Designing a minibinder against the histidine kinase CheA

The target is the chemotaxis sensor histidine kinase CheA from the Pseudomonas syringae group.

Target sequence: MSINLDQAQQTFIVEARELLQAMEESLLQLESEPGDQDAIGAVFRAAHTIKGSAGLFGLTPIVSFTHIVEDVLDRLREGSVSVDAGLIAVLLKSGDHMLELIDVVASRGQTLQPPALEREAALRQALQVYQAPGNAQPAERRKRRV

Starting binder sequence: MSKKKKKAKKKRREEREKRAARRLMGAALELLKEIKDPDESEERFKAAEDFYKDVSDDDPEIKKIWREFKKVYKQ

Co-folded model of the target and the binder:
């Protein structure tokens, strides 16, 4: 039995939207309980599954952006980055942007509009600060030992 | 949230993730059958292998879909 390409992409869109809802729920859980290792794992798994499934469907813009989110979440999972309110806010905004990318797929190949491209660039920059070796606190002066 | 509600929510999330994985792999298998470019086919197969490794161990249906992936790709 063959599935037409529209049905296969609809499967991705439906499942990816559900995974993003689950990711948001887990991020809100982390906001209230920062040490919740099950919630940390759930956020990582949702992003990882969205990235992996976008790869199954050849959706490079989603893979590319989600990879950056996943790298930060992996550092969070392994303890290199700490949960704080700033990180949670950036991750929630990143989830909103991933939904924008999925909506582009749903619109049959429309591209991101300039405001959304600017939001992506800002999010990539915000996320990259958490990926930098030895720097887990953007825009904050490092404490000095006397 | 109570420990009982937390455990129930985690269980529902895990069940949803398994269902999603089955549907995603099944749909992706149908797309693989339509790909004619060998480089694109290889790229999709590698993505499917990585995805399978992340989701596979507990689900006989996902294992069945993965066997079909290998069969289709090797043709």
């Amino acid at each position: 039995m063959s599935i037409n390409l529209d049905q296969a992409q609809q499967t991705f869109i439906v499942e990816a939207r559900e995974l993003l809802q689950a990711m948001e729920e887990s991020l809100l859980q982390l906001e209230s309980e920062p040490g919740d290792q099950d919630a940390i794992g759930a956020v990582f798994r949702a992003a990882h599954t969205i990235k992996g499934s976008a790869g199954l469907f050849g959706l490079t813009p989603i893979v590319s952006f989600t990879h950056i989110v996943e790298d930060v979440l992996d550092r969070l999972r392994e303890g290199s980055v700490s949960v704080d309110a700033g990180l949670i806010a950036v991750l929630l905004k990143s989830g909103d942007h991933m939904l924008e990318l999925i909506d582009v797929v749903a619109s049959r190949g429309q591209t991101l509009q300039p405001p959304a491209l600017e939001r992506e660039a800002a999010l990539r920059q915000a996320l990259q600060v958490y990926q930098a070796p030895g720097n887990a606190q953007p825009a904050e002066r490092r404490k000095r030992r006397v | 949230m109570s420990k009982k509600k937390k455990k129930a929510k985690k269980k529902r999330r895990e069940e949803r993730e398994k269902r999603a994985a089955r549907r995603l792999m099944g749909a992706a298998l149908e797309l693989l059958k339509e790909i004619k470019d060998p480089d694109e086919s290889e790229e999709r197969f590698k993505a499917a292998e990585d995805f399978y490794k992340d989701v596979s161990d507990d689900d006989p249906e996902i294992k069945k879909i993965w066997r079909e992936f290998k069969k289709v790709y090797k043709q």

All structures and binding outcomes here are computed predictions, with no affinity measurements behind them.

What happens with Arg23Met, in the binder's first helix, where the arginine forms a salt bridge with the target's Glu15? The mutation is predicted to impair binding. Methionine only grazes the target's Thr11, and the likely cost is the lost charge pairing with Glu15. The starting binder remains the parent sequence, the one on which the next design is built.

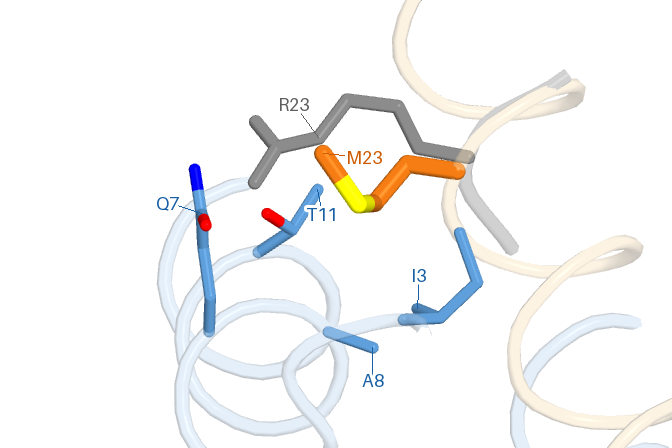
Arg23Met near the target's Gln7, Ala8 and Thr11, with the old binder laid onto the new pose, the old side chain gray, the new one orange and target residues blue. Only one of the repeated predictions is pictured each time, with dashes for its possible hydrogen bonds; the text goes by what most predictions agree on, which may be fewer bonds.

How does the same helix respond to Leu24Ala with Ala28Leu? Leu24 rests against the target's Phe12, Glu15, Ser53 and Phe57, and Ala28 against its Leu56 and Phe57. The modelled interface deteriorates sharply. No reliable binding pose emerges, so new contacts cannot be read. Hollowing out one hydrophobic spot while crowding another may spoil the fit, though either mutation could be responsible.

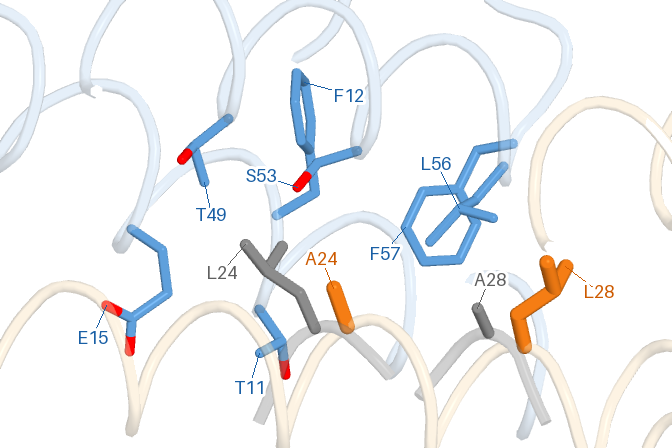
Leu24Ala and Ala28Leu with the target's Phe12, Glu15, Ser53, Leu56 and Phe57.

What about Glu30Asp with Asp54Asn? Glu30 has no stable contact with the target, while Asp54, in the second helix, lies against the target's His48 and hydrogen-bonds to it. Predicted binding is essentially unchanged. Asp30 stays free, and Asn54 keeps the packing without the hydrogen bond, which suggests that this bond is dispensable. The parent sequence stays the same.

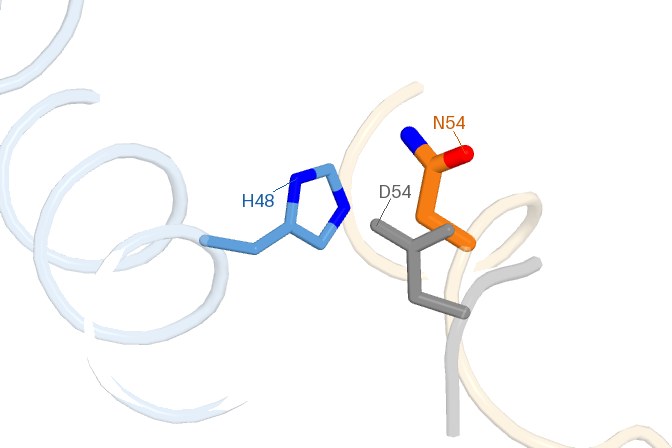
Asp54Asn beside the target's His48.

Where do Ala21Asp and Leu31Phe lead? Both are in the first helix, where Ala21 makes no lasting target contact and Leu31 sits against the target's Leu5, Ala8 and Phe57. The pair is predicted to improve binding, and this design becomes the parent sequence. Asp21 brushes the target's Thr49, and Phe31 meets Leu5 and Phe57. The binder's Ala47 gains contact with the target's Leu56, while its Arg44 lets go of the stretch from Leu56 to Gly58. An aromatic ring may suit this hydrophobic patch, but neither mutation can be credited alone.

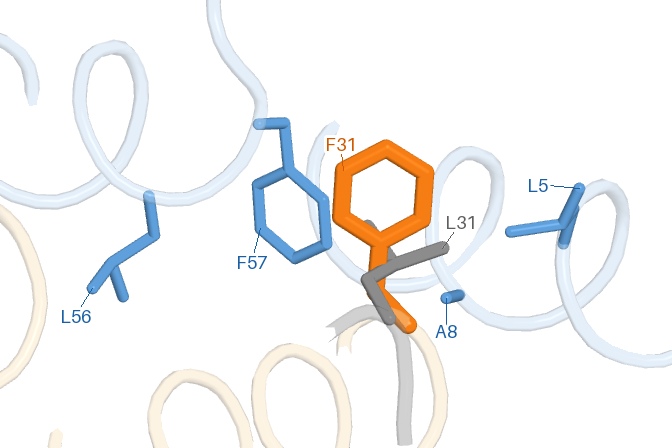
Leu31Phe among the target's Leu5, Ala8, Leu56 and Phe57.

What does Arg23Lys do, given that the arginine both leans on the target's Glu15 and pairs with its charge? The prediction hardly moves, and the arginine stays. Lysine preserves both the packing and the salt bridge. Taken with the methionine result, this suggests that positive charge matters more here than the shape of the group carrying it.

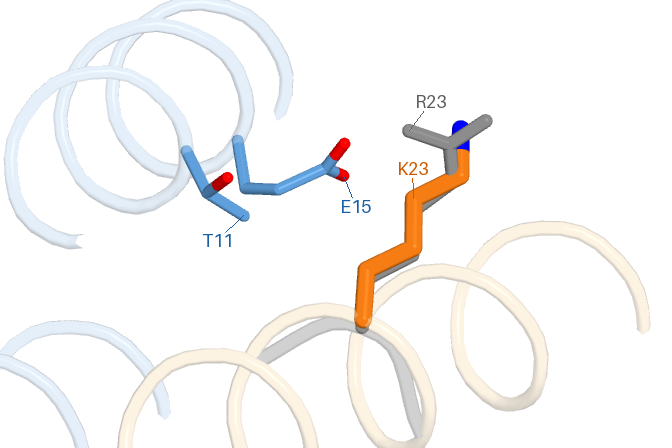
Arg23Lys with the target's Thr11 and Glu15.

How does Ala28Leu fare alongside Glu34Ala? In the parent sequence, Ala28 touches the target's Leu56, and Glu34, further along the first helix, hydrogen-bonds to the target's Asn4 and lies against Asn4 and Leu5. This design comes out behind in the prediction. Leu28 reaches both Leu56 and Phe57, but the neighboring Ala27 loses Phe57, and Ala34 retains only Leu5. Crowding at position 28, the lost hydrogen bond, or both could explain the setback.

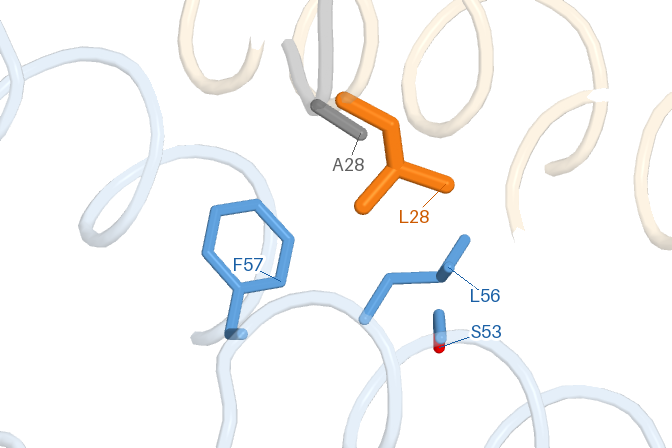
Ala28Leu near the target's Ser53, Leu56 and Phe57.

What follows from Ala20Arg, at a first-helix position that only skims the target's Glu15? The mutation is predicted to boost binding and joins the parent sequence. Arg20 lies along the target's Glu15 and Leu19 and forms salt bridges with Glu15 and Glu18. Arginine probably suits this spot because its long stem can cover nonpolar surface while its charged tip reaches acidic groups beyond alanine's range.

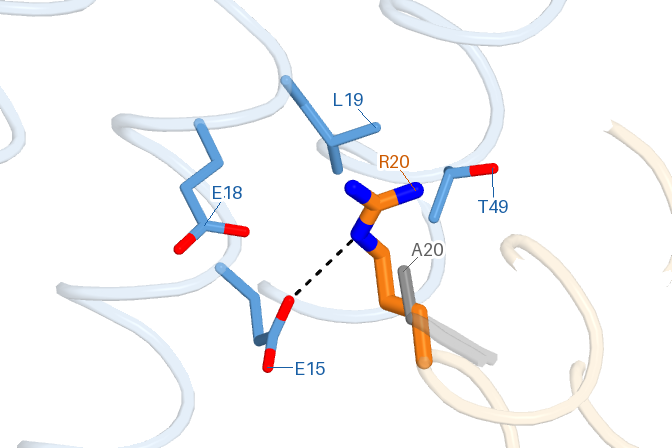
Ala20Arg with the target's Glu15, Glu18 and Leu19.

What is the effect of Glu17Asp, a turn earlier in that helix, where the glutamate forms a salt bridge with the target's Arg45? Predicted binding stays about level, and the mutation is not carried forward. The shorter aspartate makes no stable target contact, and the binder's Arg20 also loses its bridge to Glu18. Both pairings seem expendable, perhaps because water competes well for exposed charges.

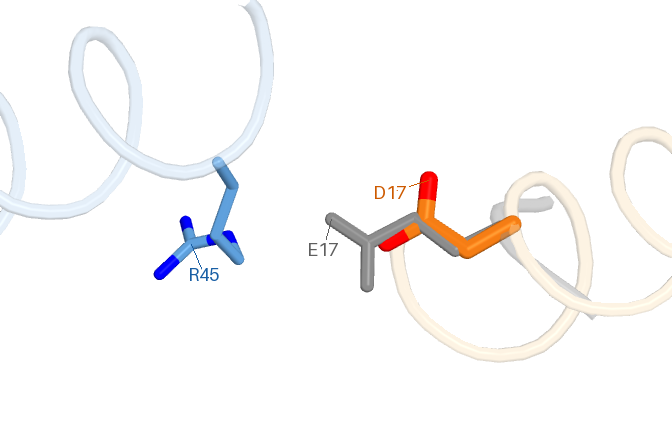
Glu17Asp and the target's Arg45.

And if Glu17Asp is combined with Asp50Glu? Glu17 again starts out paired with the target's Arg45, while Asp50, in the second helix, has no regular partner on the target. This design finishes roughly even with the parent sequence in the prediction and does not replace it. Neither new side chain holds a target contact. A salt bridge appears between the binder's Asp21 and the target's Arg145, without evident net benefit.

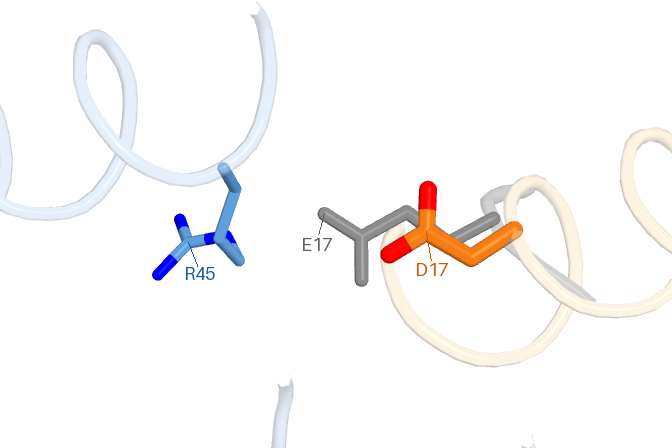
Glu17Asp, from the design that also carries Asp50Glu, with the target's Arg45.

How does the second helix take Phe51Ile, where the ring lies over the target's Gly52, Ser53 and Leu56? The mutation is predicted to diminish binding greatly. Isoleucine keeps Gly52 and Leu56 but misses Ser53, and the binder's Asp54 comes away from the target's His48. New contacts from the binder's Arg44 and Ala47 do not compensate. Glycine and serine leave a shallow surface that a broad, flat ring probably covers better than a branched side chain can.

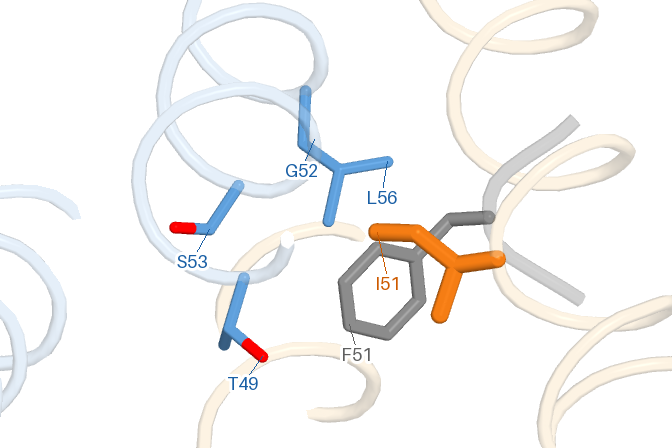
Phe51Ile against the target's Thr49, Gly52, Ser53 and Leu56.

What does Asp50Glu do by itself, at a position with no steady hold on the target? The modelled interface is no better or worse, so Asp50 stays. Glutamate keeps the same charge and likewise finds no partner. Even next to Phe51, a residue can apparently matter little if it does not engage the target.

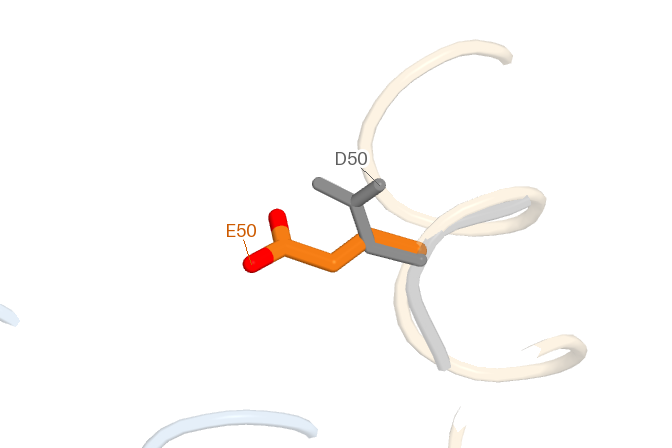
Asp50Glu, with no target residue close enough to draw.

What comes of Lys11Glu, a charge reversal at a first-helix position that makes no stable target contact? The prediction is much the same, and the lysine is retained. Glu11 also stays clear of the target, so its charge probably has little to act on.

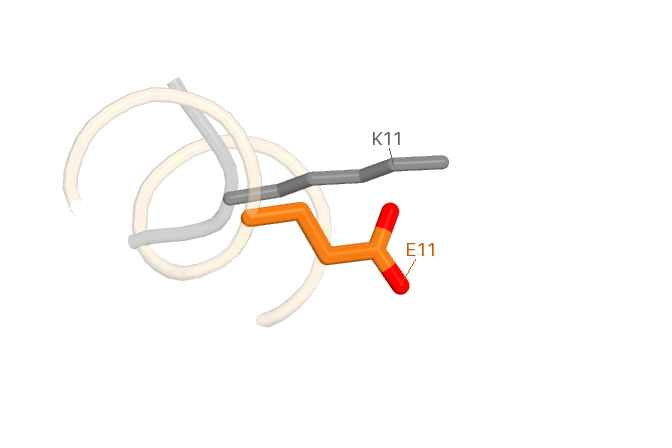
Lys11Glu, with no target residue nearby to show.

And Lys70Glu, in the third helix, where the lysine is likewise out of regular contact with the target? Predicted binding holds steady, leaving the parent sequence as it is. Glu70 gains no target contact either. Together, these reversals suggest that a modest shift in the binder's overall charge counts for little.

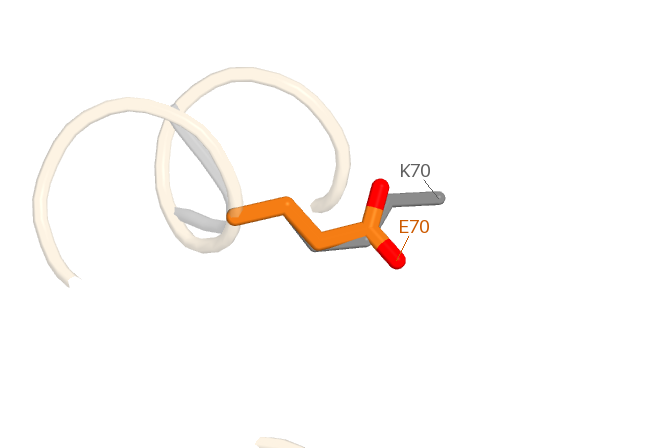
Lys70Glu, with no target residue within drawing range.

What happens with Phe31Val, where the ring now nestles against the target's Leu5, Ala8 and Phe57? Predicted binding is about equal, and Phe31 is kept. Valine still reaches Leu5 and Phe57, while the binder's Arg44 gains a hydrogen bond to the backbone of Phe57. This patch seems to accept hydrophobic side chains of different sizes, which cautions against crediting the ring for the earlier gain from Ala21Asp with Leu31Phe.

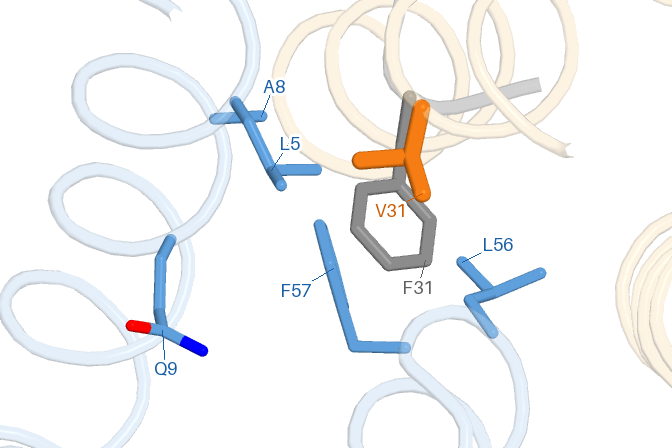
Phe31Val among the target's Leu5, Ala8, Gln9, Leu56 and Phe57.

How do Ala47Gly and Phe51Val play out in the second helix? Ala47 lightly touches the target's Gly55 and Leu56, and Phe51 covers its Gly52, Ser53 and Leu56. The design comes out far behind in the prediction. Gly47 has no lasting contact, Val51 reaches only Gly52, and the binder's Asp54 again parts from His48. Losing the ring is a likely cause, given the isoleucine result, although glycine may also loosen the helix.

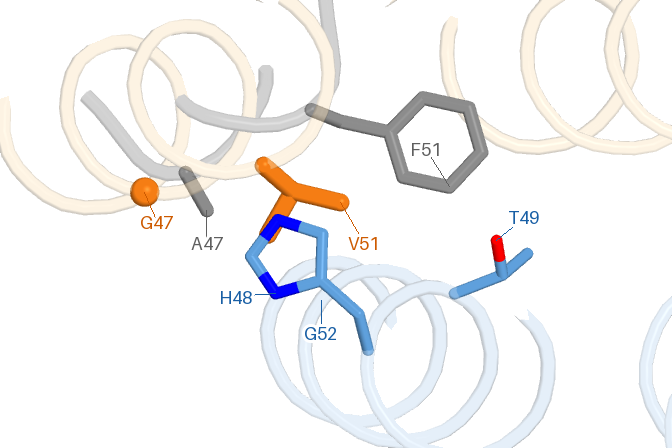
Phe51Val and Ala47Gly near the target's His48, Thr49 and Gly52, with the old binder laid onto the new pose.

What about Glu17Pro, replacing the first-helix glutamate that pairs with the target's Arg45? The modelled interface deteriorates. Proline makes no stable target contact, and the binder's Arg13 also leaves Arg45. Since aspartate gave up the same salt bridge without a clear penalty, the likelier cause is the backbone: proline lacks the amide hydrogen that a helix needs and tends to bend it.

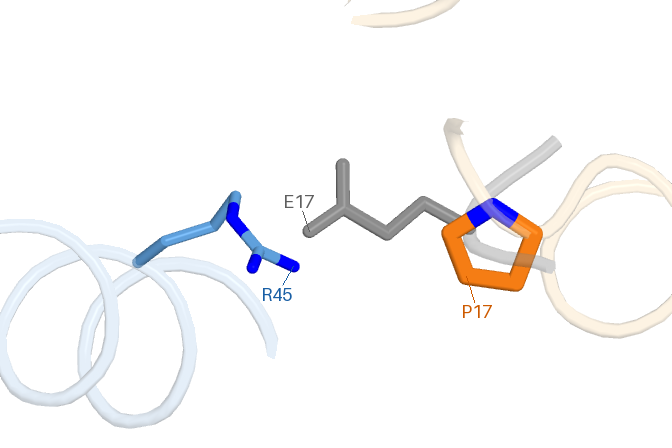
Glu17Pro and the target's Arg45.

The best design overall is therefore the one carrying Ala20Arg, Ala21Asp and Leu31Phe. It comes out far ahead of the starting binder in the prediction, with a confidently modelled interface.

Final binder sequence: MSKKKKKAKKKRREEREKRRDRRLMGAALEFLKEIKDPDESEERFKAAEDFYKDVSDDDPEIKKIWREFKKVYKQ

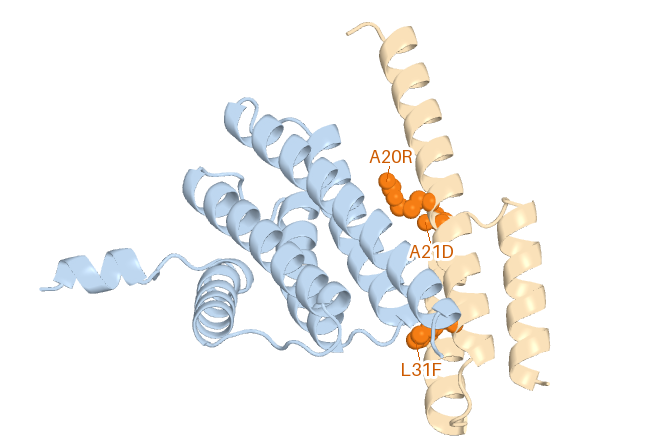
The whole final complex, with the target pale blue, the binder pale orange and the side chains that differ from the start as orange spheres.

Against this target, the predictions favor a hydrophobic center flanked by positive charge. Binder position 51 wants a broad aromatic side chain over the target's Gly52, Ser53 and Leu56. Leu24 and the small Ala28 are best left in place, though they were changed only in paired mutations, and position 31 accepts phenylalanine or valine against the target's Leu5 and Phe57. Long, positive side chains suit the acidic patch around the target's Glu15 and Glu18: arginine at binder position 20, and arginine or lysine at 23.

The predictions argue against smaller branched residues at binder position 51, removing the charge at 23, and proline at 17. They show little preference among the charged residues tried at 11, 50 and 70, which lie outside the contact surface.